Scientist: The target is a WXG100 family type VII secretion target: MGNPDIQDLNSRAASLRSLADHIESLVDPPHTQSTQTMKTWAGPNADDVRGKLKSWRTKCSTVAKTLRVEAHKASQEAKDLQHPKK

The starting nanobody, numbered sequentially along its chain, is: QVQLVESGGGLVQAGGSLRLSCAASGYTSSIFAMGWFRQAPGKEREGVAAMYEVIDSILYADSVKGRFTISRDKGKNTVYLQMDSLKPEDTATYYCAATTTSYDPFYFDQWGQGTQVTVSS

Modelled complex:
């Protein structure tokens, strides 16, 4: 309240966390543990798609983690502005 | 829930062309891939073509590679199957399908009603 930089930092942190939550929802495993695969899609091209999707999910998880780190930094900076050092 | 509606099937002579369309509606933001399957009488349903946009990958069955092309409209959830150099063995019911999970790229959980393609010799 009063210091707009504190409000901006807290709003930024909330937005970053919300984006991280959304990205994680795209890569969270489903409730079911189905291992069934349609066998008509086999061979090297199908394996390539599986590998690329696994890599894509890993990249999403890494981005979400990075967004949470940046959100923490923004929250900490807001805290520091509220309690300035001597 | 995703709804898939196919169109464009019909009767065509061998060597001819058809273009199938599939429009998706409902919770389309949950779609990770769309594709086409076909089933001829007395045969198992088989994959024809699939598009995985998040990884820029397209799959074709070997029997249609070079003759069929899957594509989509930018910004829309409509996919197309351009079928050229059609053969009598391409005769089947063609189904549009979608997957809403990234963990099993070949588990298609959303299905259209199917459209008939008949190729006469």

Colleague: All structures and binding effects here are computed predictions rather than measurements.

Scientist: What does S102→E do in the nanobody's CDR3?

Colleague: It is predicted to diminish binding. Serine hydrogen-bonds to the target's L26 backbone and R57, and rests against W56. Glutamate yields no reliable placement of the binder; its charge may suit these partly hydrophobic surroundings poorly.

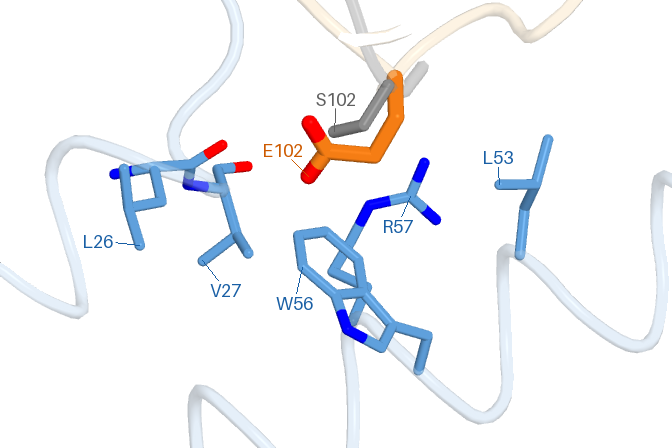
S102→E near target L26, W56 and R57, with the old side chain gray, the new one orange and target residues blue. Each close-up shows one of several predicted models, with close polar atoms joined by dashes; only those that persist from model to model count as bonds in the text.

Scientist: And Y103→E, next door?

Colleague: Predicted binding diminishes. Tyrosine lies along the target's V27 to P30 and R57, hydrogen-bonding to the V27 backbone. The mutant's position is uncertain, but glutamate probably cannot replace that broad ring and may repel target D28.

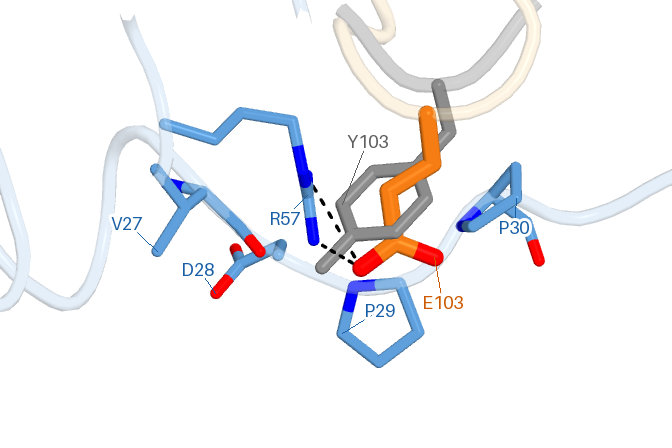
Y103→E beside target V27, D28, P29, P30 and R57.

Scientist: What about S57→I + F106→Y, in CDR2 and CDR3?

Colleague: Together they are predicted to diminish binding. Serine only grazes the target's V49 and K52, while phenylalanine nestles among its T37, W41, A46 and R50. Without a dependable modelled complex, neither the added bulk nor the new hydroxyl can be singled out.

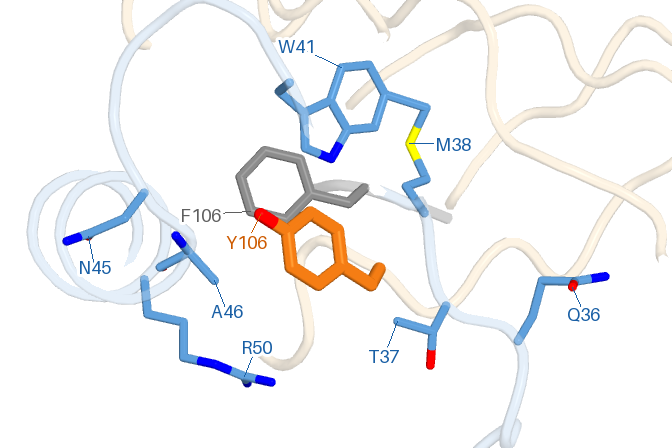
F106→Y among target T37, W41, A46 and R50.

Scientist: How does V54→L fare in CDR2?

Colleague: The prediction is diminished binding. Valine leans on the target's W56. Leucine is also hydrophobic, yet gives no trustworthy arrangement, so perhaps its extra length fits poorly.

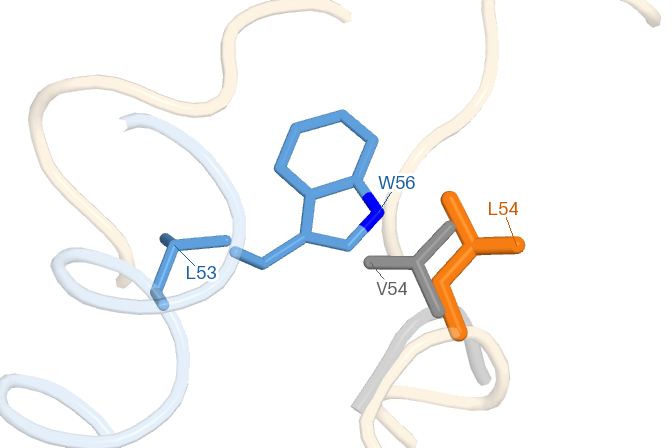
V54→L near target L53 and W56.

Scientist: Does Y52→H, in the same loop, change anything?

Colleague: It is expected to diminish binding. Tyrosine covers the target's V49 and L53. The mutant's placement is unresolved, though a smaller, more polar ring plausibly suits those hydrophobic residues less.

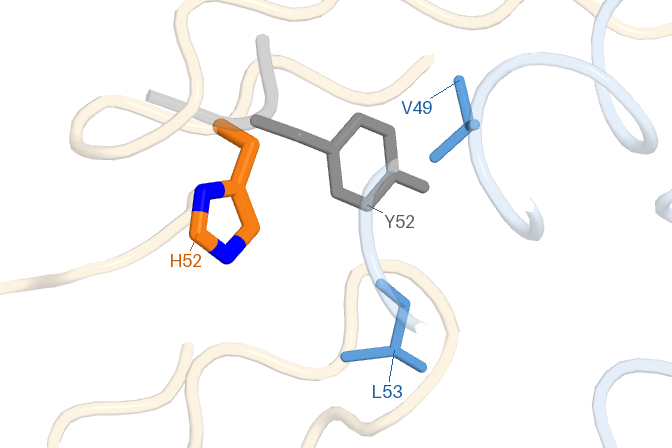
Y52→H beside target V49 and L53.

Scientist: What happens with I55→M?

Colleague: Binding is predicted to diminish. This CDR2 isoleucine sits against V49, K52, L53 and W56 on a target helix. Methionine leaves the docking uncertain; a flexible chain may fill that space less well than a branched one.

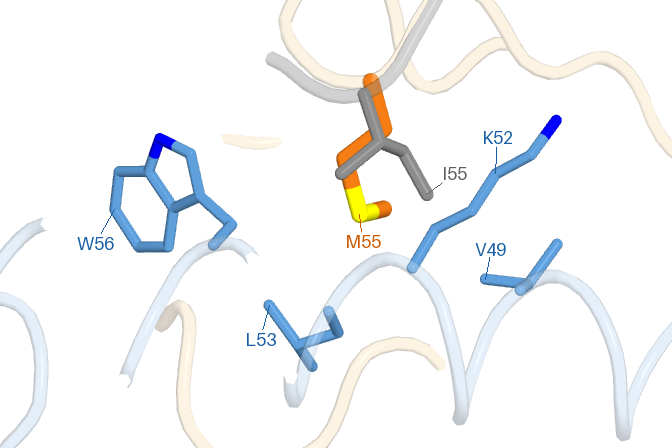
I55→M against target V49, K52, L53 and W56.

Scientist: And F32→H + Y103→V, in CDR1 and CDR3?

Colleague: That pair is predicted to diminish binding, so the starting design remains the baseline. Phenylalanine meets the target's L26, and tyrosine spans its V27 to P30. No credible complex emerges, and either edit could be costing hydrophobic contact.

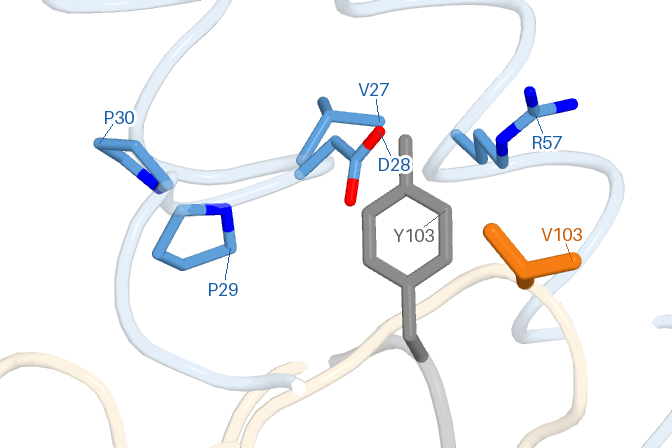
Y103→V near target V27, D28, P29, P30 and R57.

Scientist: What comes of S102→L + F106→N?

Colleague: This mutant is predicted to boost binding and becomes the baseline. Leucine makes a backbone hydrogen bond with the target's L26 and lies against its L53 and W56. Asparagine trades the ring's contacts for a place beside target M38 and hydrogen bonds to the K39 and W41 backbone. The binder's framework R45 and E46 also engage target K39, and its S57 bonds to target K52. Hydrophobic contact and polar pairing may both help, but the credit cannot be divided.

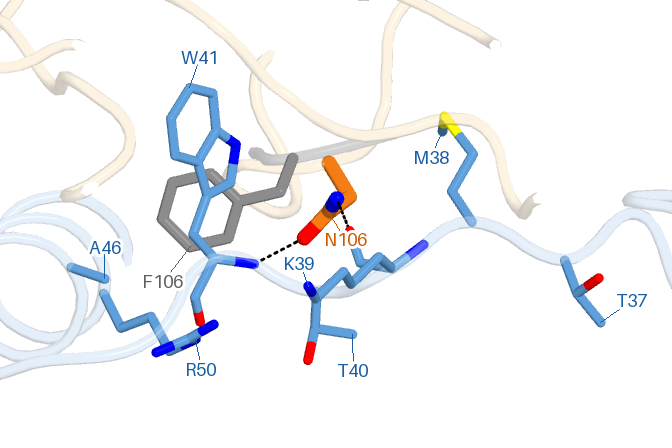
F106→N near target M38, K39, W41 and R50.

Scientist: From there, what about L102→P + N106→L?

Colleague: Predicted binding diminishes sharply, with no reliable placement. The baseline has backbone pairing with target L26 at one position and hydrogen bonds to the target's K39 and W41 at the other. Proline constrains the backbone and lacks an amide hydrogen, while leucine's side chain cannot hydrogen-bond, so either could be responsible.

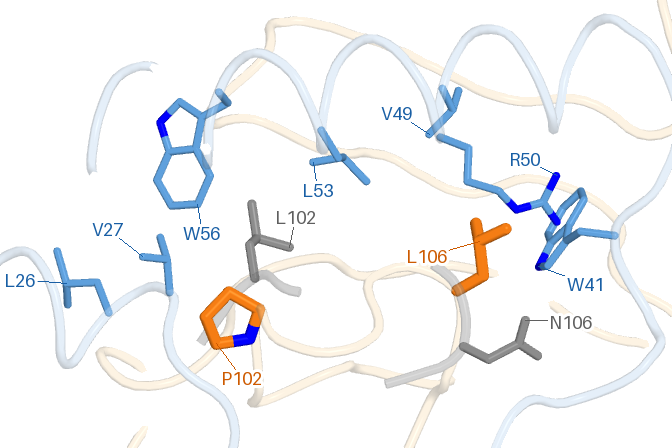
N106→L and L102→P near target L26, W41, R50 and W56.

Scientist: How does Y52→H behave on this baseline?

Colleague: It is again predicted to diminish binding. Tyrosine here hydrogen-bonds to the target's W41 and touches V49, whereas histidine only brushes V49. The binder's framework gains contacts with target T37 and M38, but others with V27, W41 and L53 disappear. The smaller ring seems to fill the site less well.

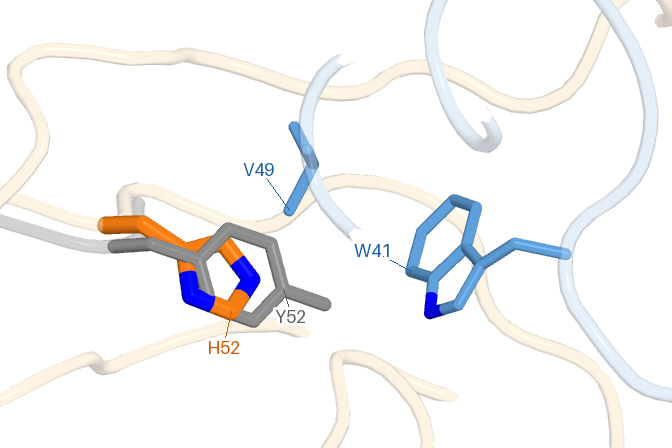
Y52→H near target W41 and V49.

Scientist: And F32→L, back in CDR1?

Colleague: A boost in binding is predicted, and the edit is carried forward. Both side chains rest on the target's L26, while the binder's N106 gains contact with target W41 and its F37 loses it. Leucine may simply fit better, but the contacts give no clear reason.

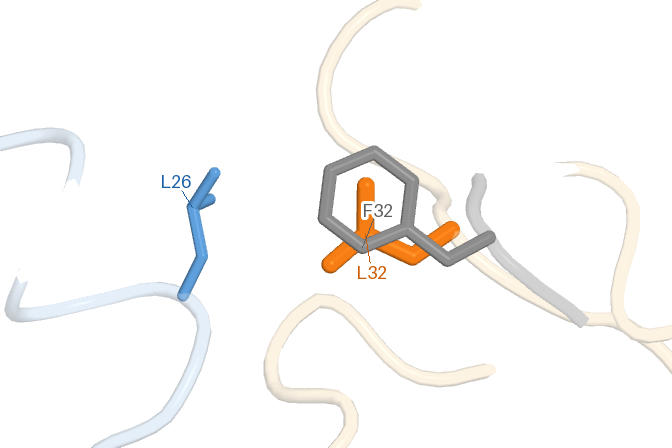
F32→L beside target L26.

Scientist: What does Y107→T do in CDR3?

Colleague: It is predicted to boost binding and joins the baseline. Tyrosine lies against the target's P30, which threonine hardly reaches. The binder's F37 regains target W41, and its N106 gains contact with target M38 and a hydrogen bond to W41. Meanwhile, binder Y52 and T101 lose hydrogen bonds to target W41 and S25. Less bulk may let neighboring N106 settle better.

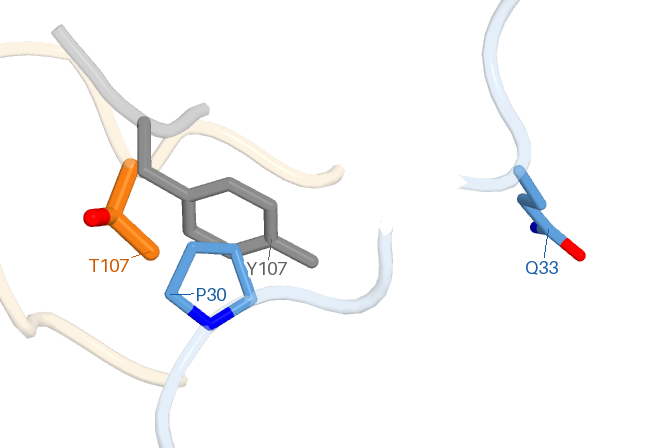
Y107→T near target P30 and Q33.

Scientist: And E53→D, in CDR2?

Colleague: Predicted binding is essentially unchanged, so the baseline keeps glutamate. Neither residue makes lasting contact with the target, which probably explains why shortening this acidic side chain matters little.

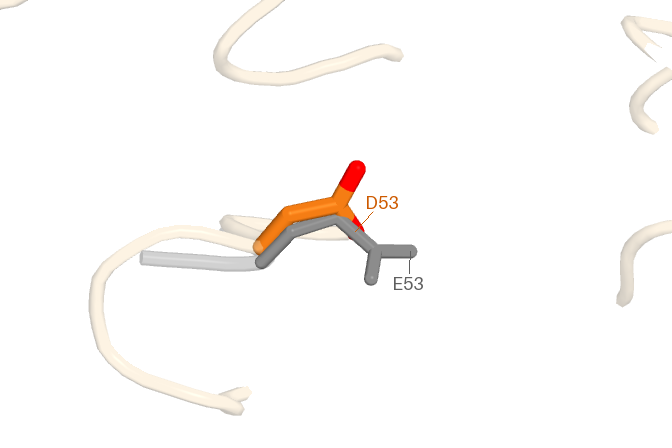
E53→D, with no target residue close enough to draw.

Scientist: What about Y52→R?

Colleague: That is predicted to diminish binding greatly. Tyrosine rests against the target's V49, whereas arginine gives no dependable complex. A flexible, charged chain is probably a poor substitute for a large ring on this hydrophobic surface.

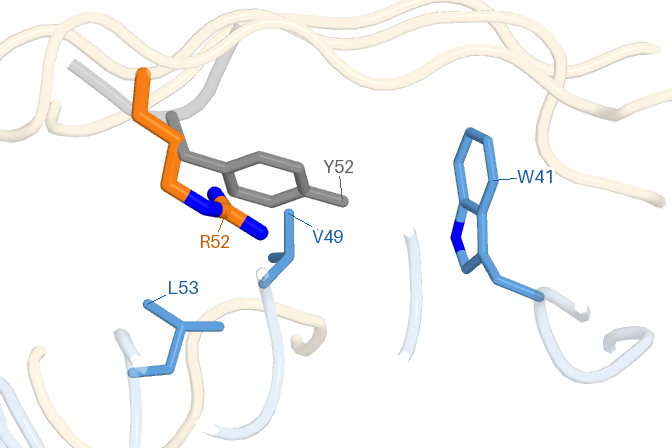
Y52→R laid onto the earlier design's pose, near target W41, V49 and L53.

Scientist: How about Y52→F + N106→L?

Colleague: The pair strongly diminishes predicted binding. Phenylalanine keeps the target's V49 and adds L53. Leucine touches target M38, W41 and R50 but lacks asparagine's hydrogen bonds to K39 and W41, and the binder's E46 loses its salt bridge to K39. Hydrophobic contact seems not to repay those polar losses, though the missing tyrosine hydroxyl could also matter.

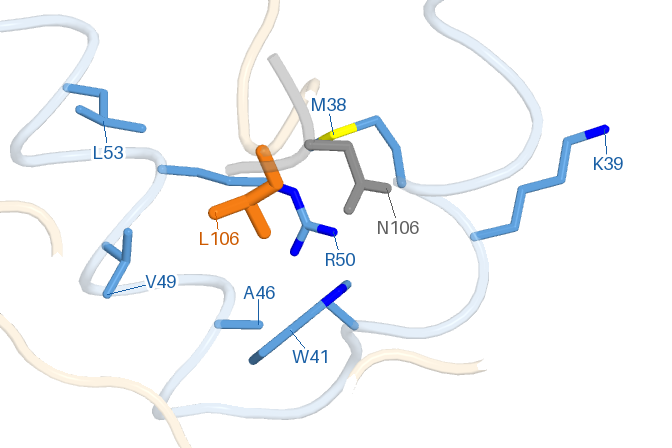
N106→L among target M38, K39, W41 and R50.

Scientist: What is the effect of Y103→L + N106→R?

Colleague: Binding is predicted to diminish steeply. The binder shifts, and leucine holds none of tyrosine's contacts with the target's D28 to P30 and R57. Arginine loses asparagine's bond to target K39; it pairs backbones with W41 and forms a salt bridge with D47, but sits near the positive R50. Binder L32 also leaves target L26. The lost ring and charge repulsion could each contribute.

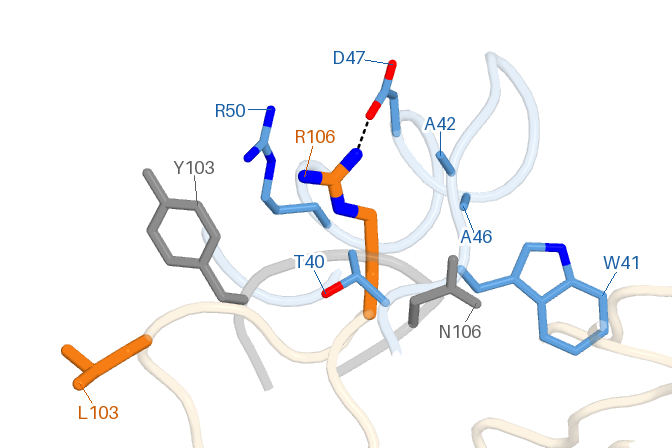
N106→R and Y103→L near target W41, D47 and R50, with the old binder laid onto the new pose.

Scientist: And Y103→I + N106→L?

Colleague: Here too, predicted binding is greatly diminished, and the binder shifts. Isoleucine loses tyrosine's hold on the target. Leucine pairs backbones with target W41 and meets A46, V49 and R50, giving up asparagine's contacts with M38 and K39. Both original side chains may help position CDR3, though this mutant cannot separate their roles.

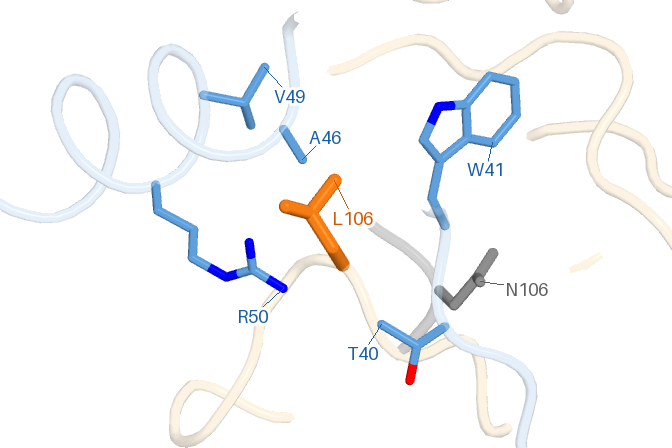
N106→L near target W41, A46, V49 and R50, with the old binder laid onto the new pose.

Scientist: Which design comes out best overall?

Colleague: The one carrying F32→L + S102→L + F106→N + Y107→T. It is predicted to bind far better than the start, with moderate confidence in the interface. Its sequence is: QVQLVESGGGLVQAGGSLRLSCAASGYTSSILAMGWFRQAPGKEREGVAAMYEVIDSILYADSVKGRFTISRDKGKNTVYLQMDSLKPEDTATYYCAATTTLYDPNTFDQWGQGTQVTVSS

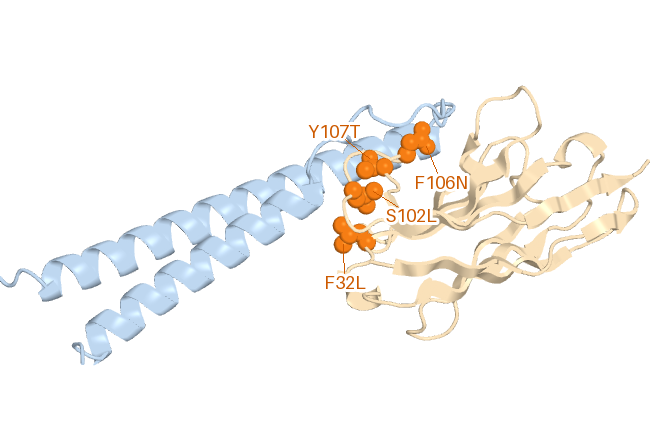
The final complex, with the target pale blue, the binder pale orange and side chains that differ from the start as orange spheres.

Scientist: So what does this target want from a binder?

Colleague: The predictions favor hydrophobic side chains against the target's L26, V49, L53 and W56, supplied by the binder's L32, Y52, V54, I55 and L102. Shape appears to matter, since even leucine at 54 or methionine at 55 fares worse. They also favor tyrosine at 103, along the target's D28 to P30 and R57, and the smaller threonine at 107.

The target's M38 to W41 loop appears to want polar partners alongside hydrophobic cover. The binder's N106 supplies hydrogen bonds and its E46 a salt bridge, while its F37 and L59 lie against target W41. The support for L102 and N106, however, comes only from paired edits.

The predictions argue against glutamate at binder positions 102 or 103, histidine or arginine at 52, and combinations that replace Y103 with an aliphatic residue or N106 with leucine or arginine.